# Designing a minibinder against box turtle interleukin-1

The target is interleukin-1 from *Terrapene carolina triunguis*, possibly a single domain of it: DFHKAGLAPCGVCCSLLWDVAQKSLYLRNNQLVAGYLQGSNSALEEKIYCVTNRFFKPEKFPIILGIQEGRRSLACGTGASPVLQLEDMNITELSRGGNETTRFIFFRSYKDGMWRFESAANPGWLLCTSAQSNEPLGLTLHQDAAHIVDFYFQLF

The starting design is an 80-residue minibinder: NKSLANLTPRERRAYRPIEQLVEELRQLAAEAIREGDFSPETRNALDRFGHSIVEAAREYGFEDLAARAIKILYAYEDAQ

Computed backbone of the complex, before any changes:
Amino acid sequence: DFHKAGLAPCGVCCSLLWDVAQKSLYLRNNQLVAGYLQGSNSALEEKIYCVTNRFFKPEKFPIILGIQEGRRSLACGTGASPVLQLEDMNITELSRGGNETTRFIFFRSYKDGMWRFESAANPGWLLCTSAQSNEPLGLTLHQDAAHIVDFYFQLF
Amino acid sequence: NKSLANLTPRERRAYRPIEQLVEELRQLAAEAIREGDFSPETRNALDRFGHSIVEAAREYGFEDLAARAIKILYAYEDAQ
């Protein structure tokens, strides 16, 4: 095991995140979108960097997600129609925060190797991709034919 | 324990997410120990995180993962 029991201190983990329809995540027009990347375009796939926030409802497996080595974070807007946003916040600065970091926290659940990510700031709203390719990631209250809420999430 | 060798493909898919959570618990506990952080808040957080992992592991019969999570919690308590 390259990372024996004494591996480096808890910090930023590097992962891939993709939906169950096998769509990859990439940046387009400063938004994360999900689509099928072929050939040389596969290099566009964004790796997802993550840190755990152990103090914010730890039994719900909270996590903070980012891109570009964690320099930009996924954040959930609030209100009647919450939206997913990218903010220029380093995820490591968010890992020990309290209530002021809630919009950056997702709660995780699992089923048969798949994950769902619930916005902590918007209870009941799940991270989703569109069933259509090359559409932005978003938040949805319900899984339906237009929204995919099940993801594969795998550490490097 | 030879859990991975005896698992069906479906069970293997459920095993990896829980295994990932156990590793996260190990890292969080190790960090707390290095920082000398044995505050009630940290103890409570690790305990809740760890027991939620144990419950998830036992739901699928992954006793090896449950045991690993429990050992991590004991190691944290023994370090203070």

Two binder helices lie across the target's strands and loops. The site offers aromatic surfaces, including Phe55, Phe61, Tyr110 and Trp115, among charged residues such as Arg54, Glu59, Arg108 and Asp112. All structures and binding effects here come from computation rather than measurement.

Each mutant is built from, and compared with, the best design so far, called the working design.

## 1. Arg34→Lys and Ile53→Pro

Arg34, in helix 1, has no steady target contact, while Ile53, in helix 2, packs against target Phe61. Under this mutant, interaction with the target is predicted to be disfavoured, and no reliable pose emerges. Proline probably disrupts the helix, although the two changes are not tested separately.

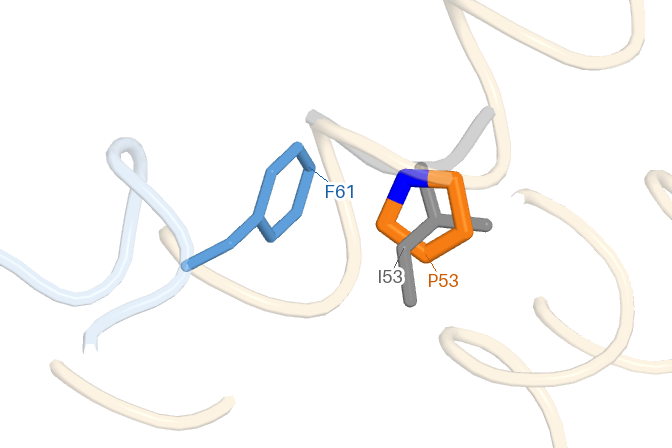
Ile53→Pro laid onto the earlier pose near target Phe61, with the old side chain gray, the new one orange and the target blue. The close-ups each come from a single predicted structure, whose polar contacts are dashed; the discussion ignores those that don't recur across predictions.

## 2. Glu31→Gly

Glu31, in helix 1, forms a salt bridge with target Arg96. Once glycine is introduced, the predicted interaction weakens and the binder's placement becomes uncertain. Glycine removes the charge and also favours helices poorly, so either effect could contribute.

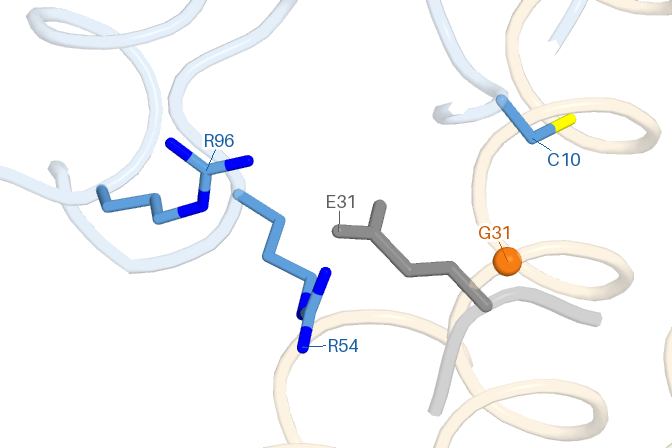
Glu31→Gly with target Cys10, Arg54 and Arg96.

## 3. Ile18→Ala

Ile18, in helix 1, rests on target Tyr110. With alanine, predicted binding goes down, and the complex cannot be modelled confidently. A methyl group is probably too small to cover the ring as isoleucine does.

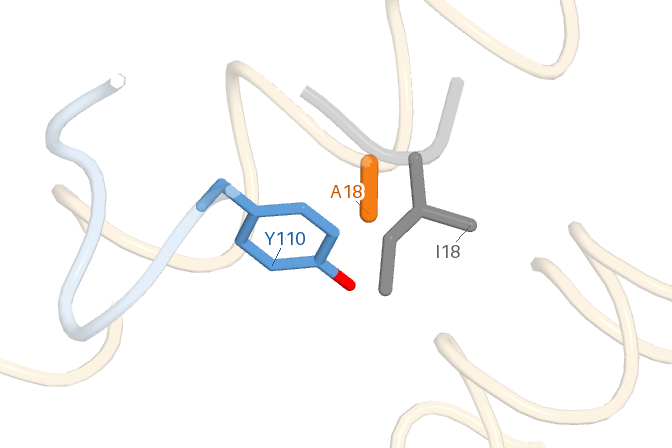
Ile18→Ala with target Tyr110.

## 4. Arg13→Thr, Arg48→Phe and Glu59→Tyr

Arg13, in helix 1, grazes target Asp112 and Gly113. In helix 2, Arg48 lies on target Pro58 and pairs with target Glu59, while the binder's own Glu59 brushes target Tyr110. The model disfavours this mutant and gives no dependable pose. Losing the salt bridge may matter, but any of the changes could be responsible. The starting sequence remains the working design.

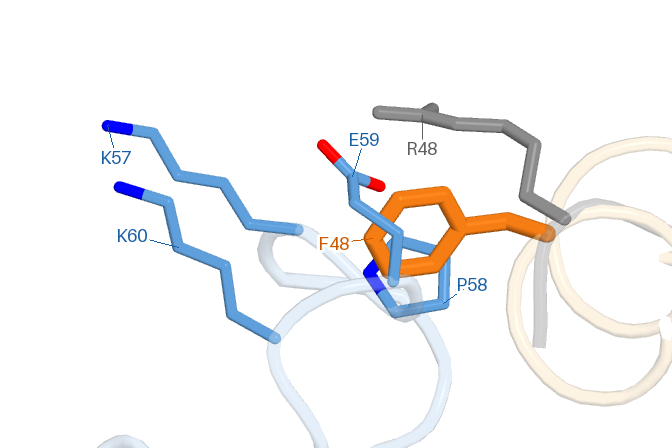
Arg48→Phe laid onto the earlier pose, beside target Lys57, Pro58, Glu59 and Lys60.

## 5. Leu28→Trp

Leu28, in helix 1, packs against target Thr52 and Arg54. Once tryptophan is introduced, the predicted interaction strengthens, and this mutant becomes the working design.

Trp28 lies against Arg54, whose long, flat-ended side chain plausibly suits a broad ring. The pose also shifts: binder Ser52 gains a hydrogen bond to the backbone of target Glu59, and binder Arg10 loses its salt bridge with target Asp112. The benefit may therefore extend beyond the ring's own contact.

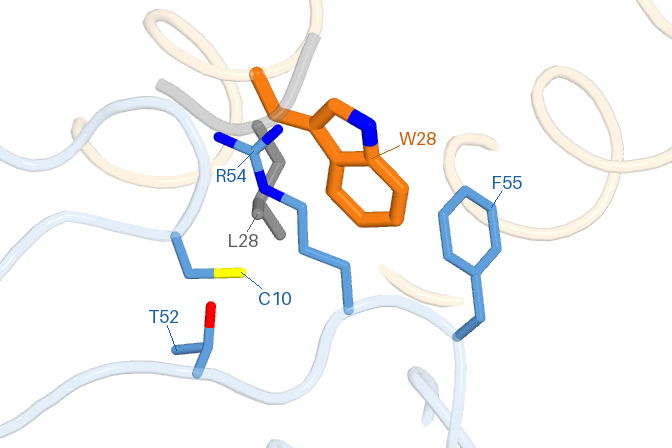
Leu28→Trp with target Cys10, Thr52, Arg54 and Phe55.

## 6. Gln20→Glu

Gln20, in helix 1, leans on target Leu155. With glutamate, predicted binding falls sharply, leaving no trustworthy pose. The two side chains have nearly the same shape, which suggests that a negative charge is costly beside this hydrophobic residue.

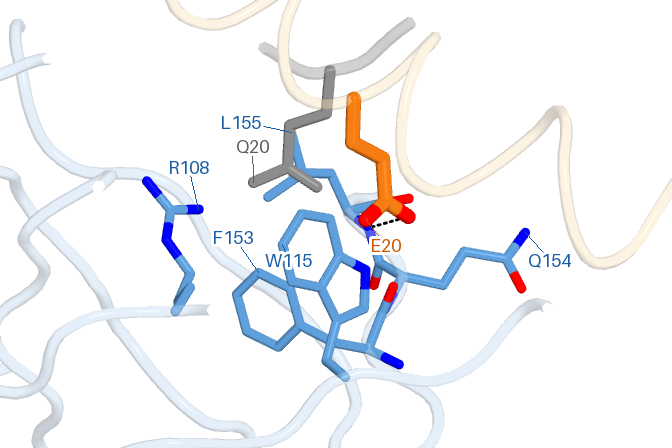
Gln20→Glu with target Arg108, Trp115, Phe153, Gln154 and Leu155.

## 7. Glu31→Tyr, Glu41→Tyr and Arg48→Asn

In the working design, Glu31 touches target Pro9 and pairs with target Arg54. Glu41, in helix 2, packs against target Phe55, and Arg48 retains its bridge to target Glu59. Under this mutant, interaction is predicted to be essentially unaffected, and the changes are not kept.

The binder adopts a different pose, in which neither tyrosine makes steady contact and Asn48 only skims target Tyr110 and Trp115. The tie therefore says little about the value of the two salt bridges in the previous pose.

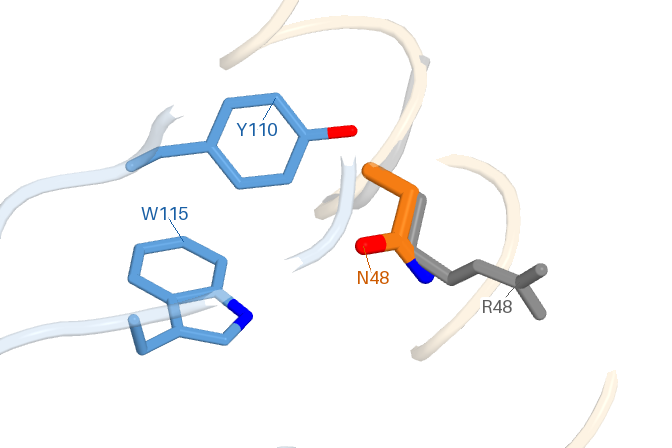
Arg48→Asn near target Tyr110 and Trp115, with the old binder laid onto the new pose.

## 8. Arg34→Glu and Ile53→Val

Arg34 still makes no lasting contact, and Ile53 still sits against target Phe61. Once these changes are introduced, the modelled interaction strengthens, and both enter the working design.

Glu34 also lacks steady contact, while Val53 keeps the packing on Phe61. A smaller hydrophobic group or a more negative binder might help, but the contacts do not explain the gain.

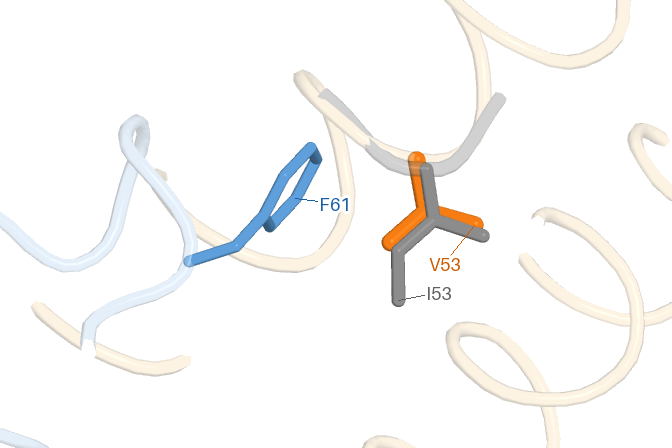
Ile53→Val with target Phe61.

## 9. Ser52→Ala

Ser52, in helix 2, hydrogen-bonds to the backbone of target Glu59 and packs against that residue and Phe61. With alanine, predicted binding drops steeply and the pose is unresolved. Only a hydroxyl group is removed, so its hydrogen bond probably helps locate the helix on this loop.

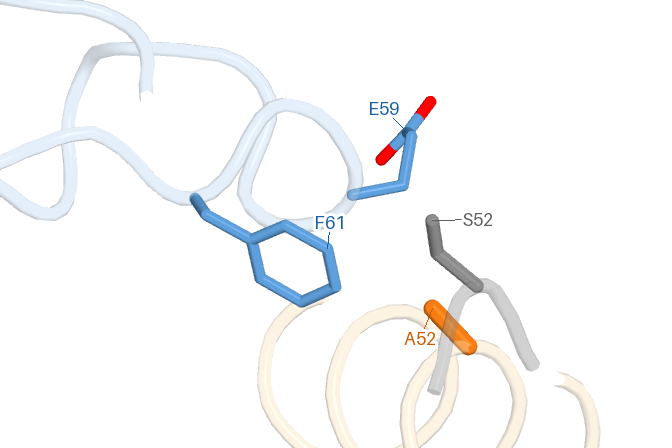
Ser52→Ala with target Glu59 and Phe61.

## 10. Glu24→Trp, Ser52→Glu and Glu59→Tyr

Glu24, in helix 1, forms a salt bridge with target Arg108. Ser52 bonds to the target's backbone, and binder Glu59 now hydrogen-bonds to target Tyr110. Under this mutant, interaction is predicted to be strongly disfavoured, with no convincing pose. Three polar contacts are disturbed together, and Glu52 would bring a like charge toward target Glu59. Their individual costs cannot be separated.

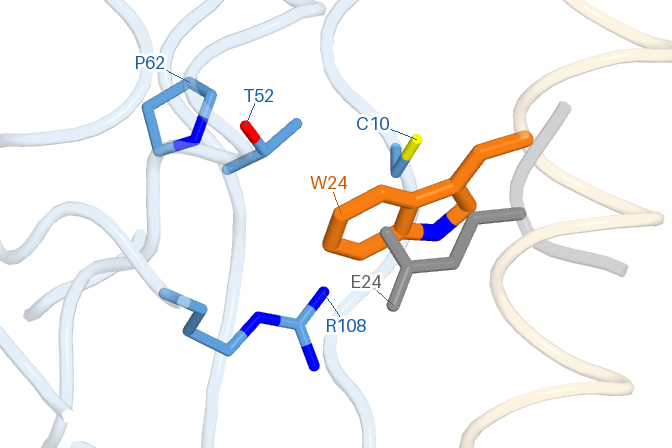
Glu24→Trp with target Cys10, Thr52, Pro62 and Arg108.

## 11. Arg13→Glu, Leu21→Phe and Glu59→Asp

Arg13 lightly touches target Gly113 and Tyr152. Leu21, in helix 1, packs against target Phe61 and Trp115, and binder Glu59 bonds to target Tyr110. Once these changes are introduced, the predicted interaction weakens greatly and no pose is well supported. Phenylalanine may crowd the two rings, aspartate may fall short of Tyr110, or Glu13 may repel target Asp112.

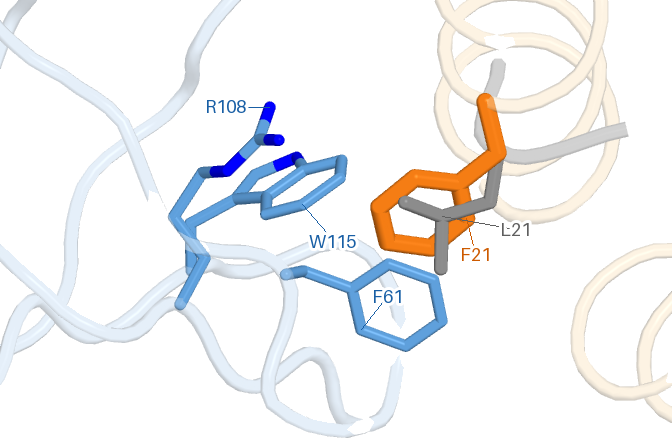
Leu21→Phe with target Phe61, Arg108 and Trp115.

## 12. Arg48→Glu and Phe49→Trp

Arg48 pairs with target Glu59, and its neighbour Phe49 packs against target Pro58 and Phe61. With this mutant, predicted binding goes down.

Trp49 keeps both packing partners. Glu48 still touches Pro58 but now places a negative charge beside target Glu59. Repulsion is a likely cause, though the larger ring may also contribute.

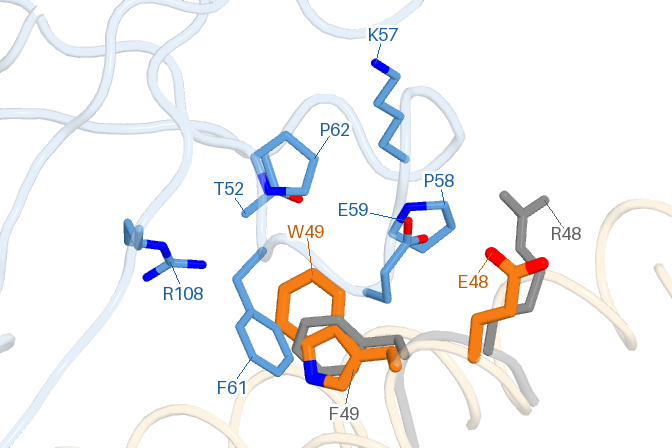
Arg48→Glu and Phe49→Trp with target residues including Pro58, Glu59 and Phe61.

## 13. Phe38→Tyr

Phe38 sits in the loop between the two helices, without steady target contact. Under this mutant, predicted interaction is about the same, and the working design stands. Tyr38 likewise makes no steady contact, so its hydroxyl presumably has little to act on.

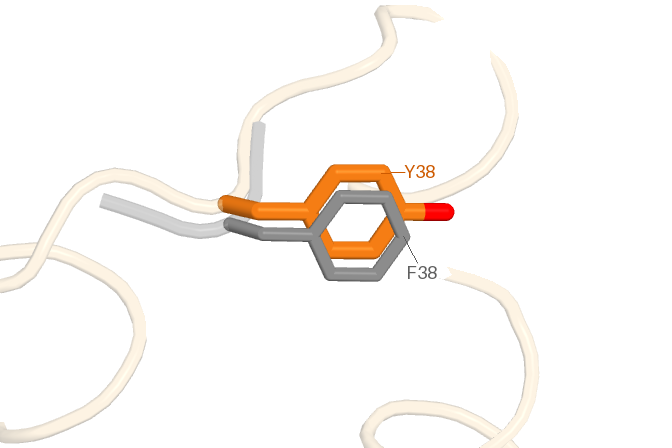
Phe38→Tyr, with no target residue close enough to draw.

## 14. Arg13→Tyr, Ala14→Glu and Ala56→Leu

In helix 1, Arg13 grazes target Gly113 and Tyr152, and Ala14 grazes Gly113. Ala56, in helix 2, contacts target Tyr110 through packing and a backbone hydrogen bond. Once these changes are introduced, the predicted interaction strengthens greatly, and all three join the working design.

Tyr13 now packs against Gly113 and Tyr152. Glu14 makes a backbone hydrogen bond to Tyr110 and packs against target Asp112, despite their like charges. Leu56 packs against Tyr110 without alanine's hydrogen bond, and binder Tyr60 gains packing and hydrogen bonding with Asp112. Fuller coverage of this region probably explains the gain, though no single change can take the credit.

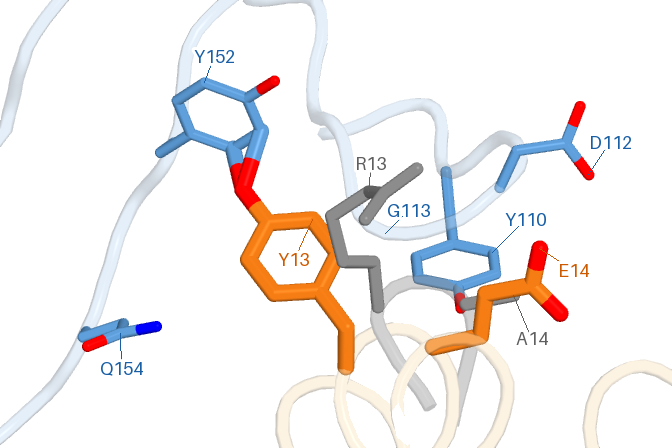
Arg13→Tyr and Ala14→Glu with target Tyr110, Asp112, Gly113, Tyr152 and Gln154.

## 15. Glu14→Ala, Arg48→Gln and Leu56→Phe

Glu14 and Leu56 both engage target Tyr110, while Arg48 bridges to target Glu59. With this mutant, predicted binding goes down substantially.

Ala14 scarcely reaches Tyr110, Gln48 keeps only target Pro58, and Phe56 contacts target Phe61, Tyr110 and Trp115. The pose shifts. Binder Arg16 gains target Gln154, and Gln20 gains target Ser15 and Phe153. However, binder Pro17, Ile18 and Trp28 lose their packing on target Gly113, Tyr110 and Phe55, respectively. The new contacts apparently fail to compensate, perhaps because the larger ring displaces helix 1.

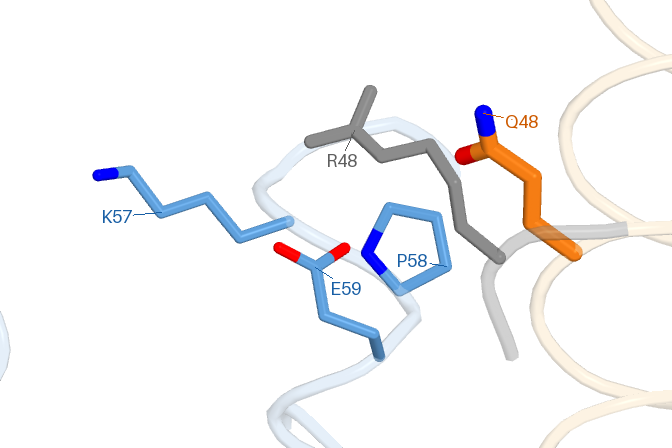
Arg48→Gln with target Lys57, Pro58 and Glu59.

## 16. Phe49→His

Phe49 covers target Pro58 and Phe61. Under the histidine mutant, interaction is predicted to be disfavoured.

His49 keeps both contacts and adds a hydrogen bond to the backbone of Pro58, which binder Ala45 now touches too. Burying a more polar ring probably costs more than these additions return.

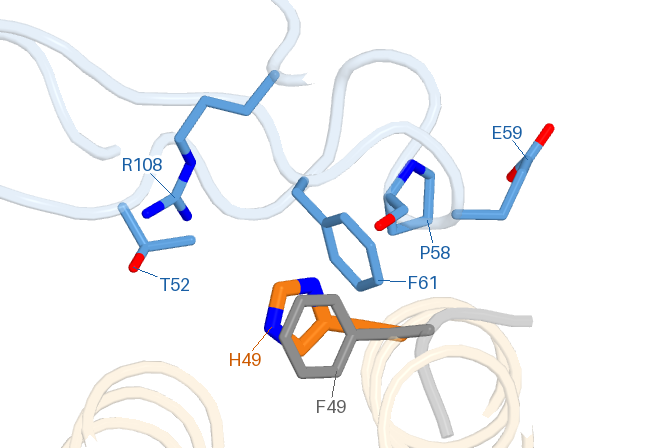
Phe49→His with target Thr52, Pro58, Glu59, Phe61 and Arg108.

## What the target wants from a binder

The best design overall is mutant 14, which carries Arg13→Tyr, Ala14→Glu, Leu28→Trp, Arg34→Glu, Ile53→Val and Ala56→Leu. Its interface is modelled confidently, and it is predicted to bind far better than the start.

Its sequence is: NKSLANLTPRERYEYRPIEQLVEELRQWAAEAIEEGDFSPETRNALDRFGHSVVELAREYGFEDLAARAIKILYAYEDAQ

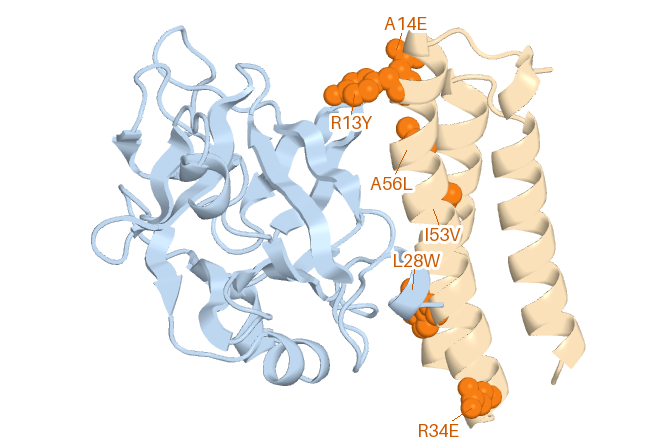
The final complex, with the target pale blue, the binder pale orange and side chains that differ from the start as orange spheres.

The predictions favour a hydrophobic centre, with binder Pro17, Ile18, Leu21, Phe49, Val53 and Leu56 covering target Phe61, Tyr110 and Trp115. Large rings suit the flanks: binder Trp28 on target Arg54 and Phe55, and binder Tyr13, introduced together with Glu14 and Leu56, on target Gly113 and Tyr152.

Among polar residues, they most clearly favour binder Ser52 bonding to the target's backbone and a neutral Gln20 beside target Leu155. The best model also pairs binder Glu24, Glu31 and Arg48 with target Arg108, Arg54 and Glu59, respectively, and binder Tyr60 with target Asp112, though their separate contributions are uncertain.

The single changes argue against shrinking Ile18, removing the Ser52 hydroxyl, or placing an acid at binder position 20, glycine at 31 or histidine at 49. The combined changes, less conclusively, warn against proline in helix 2, an acid facing target Glu59, and larger rings in the hydrophobic centre.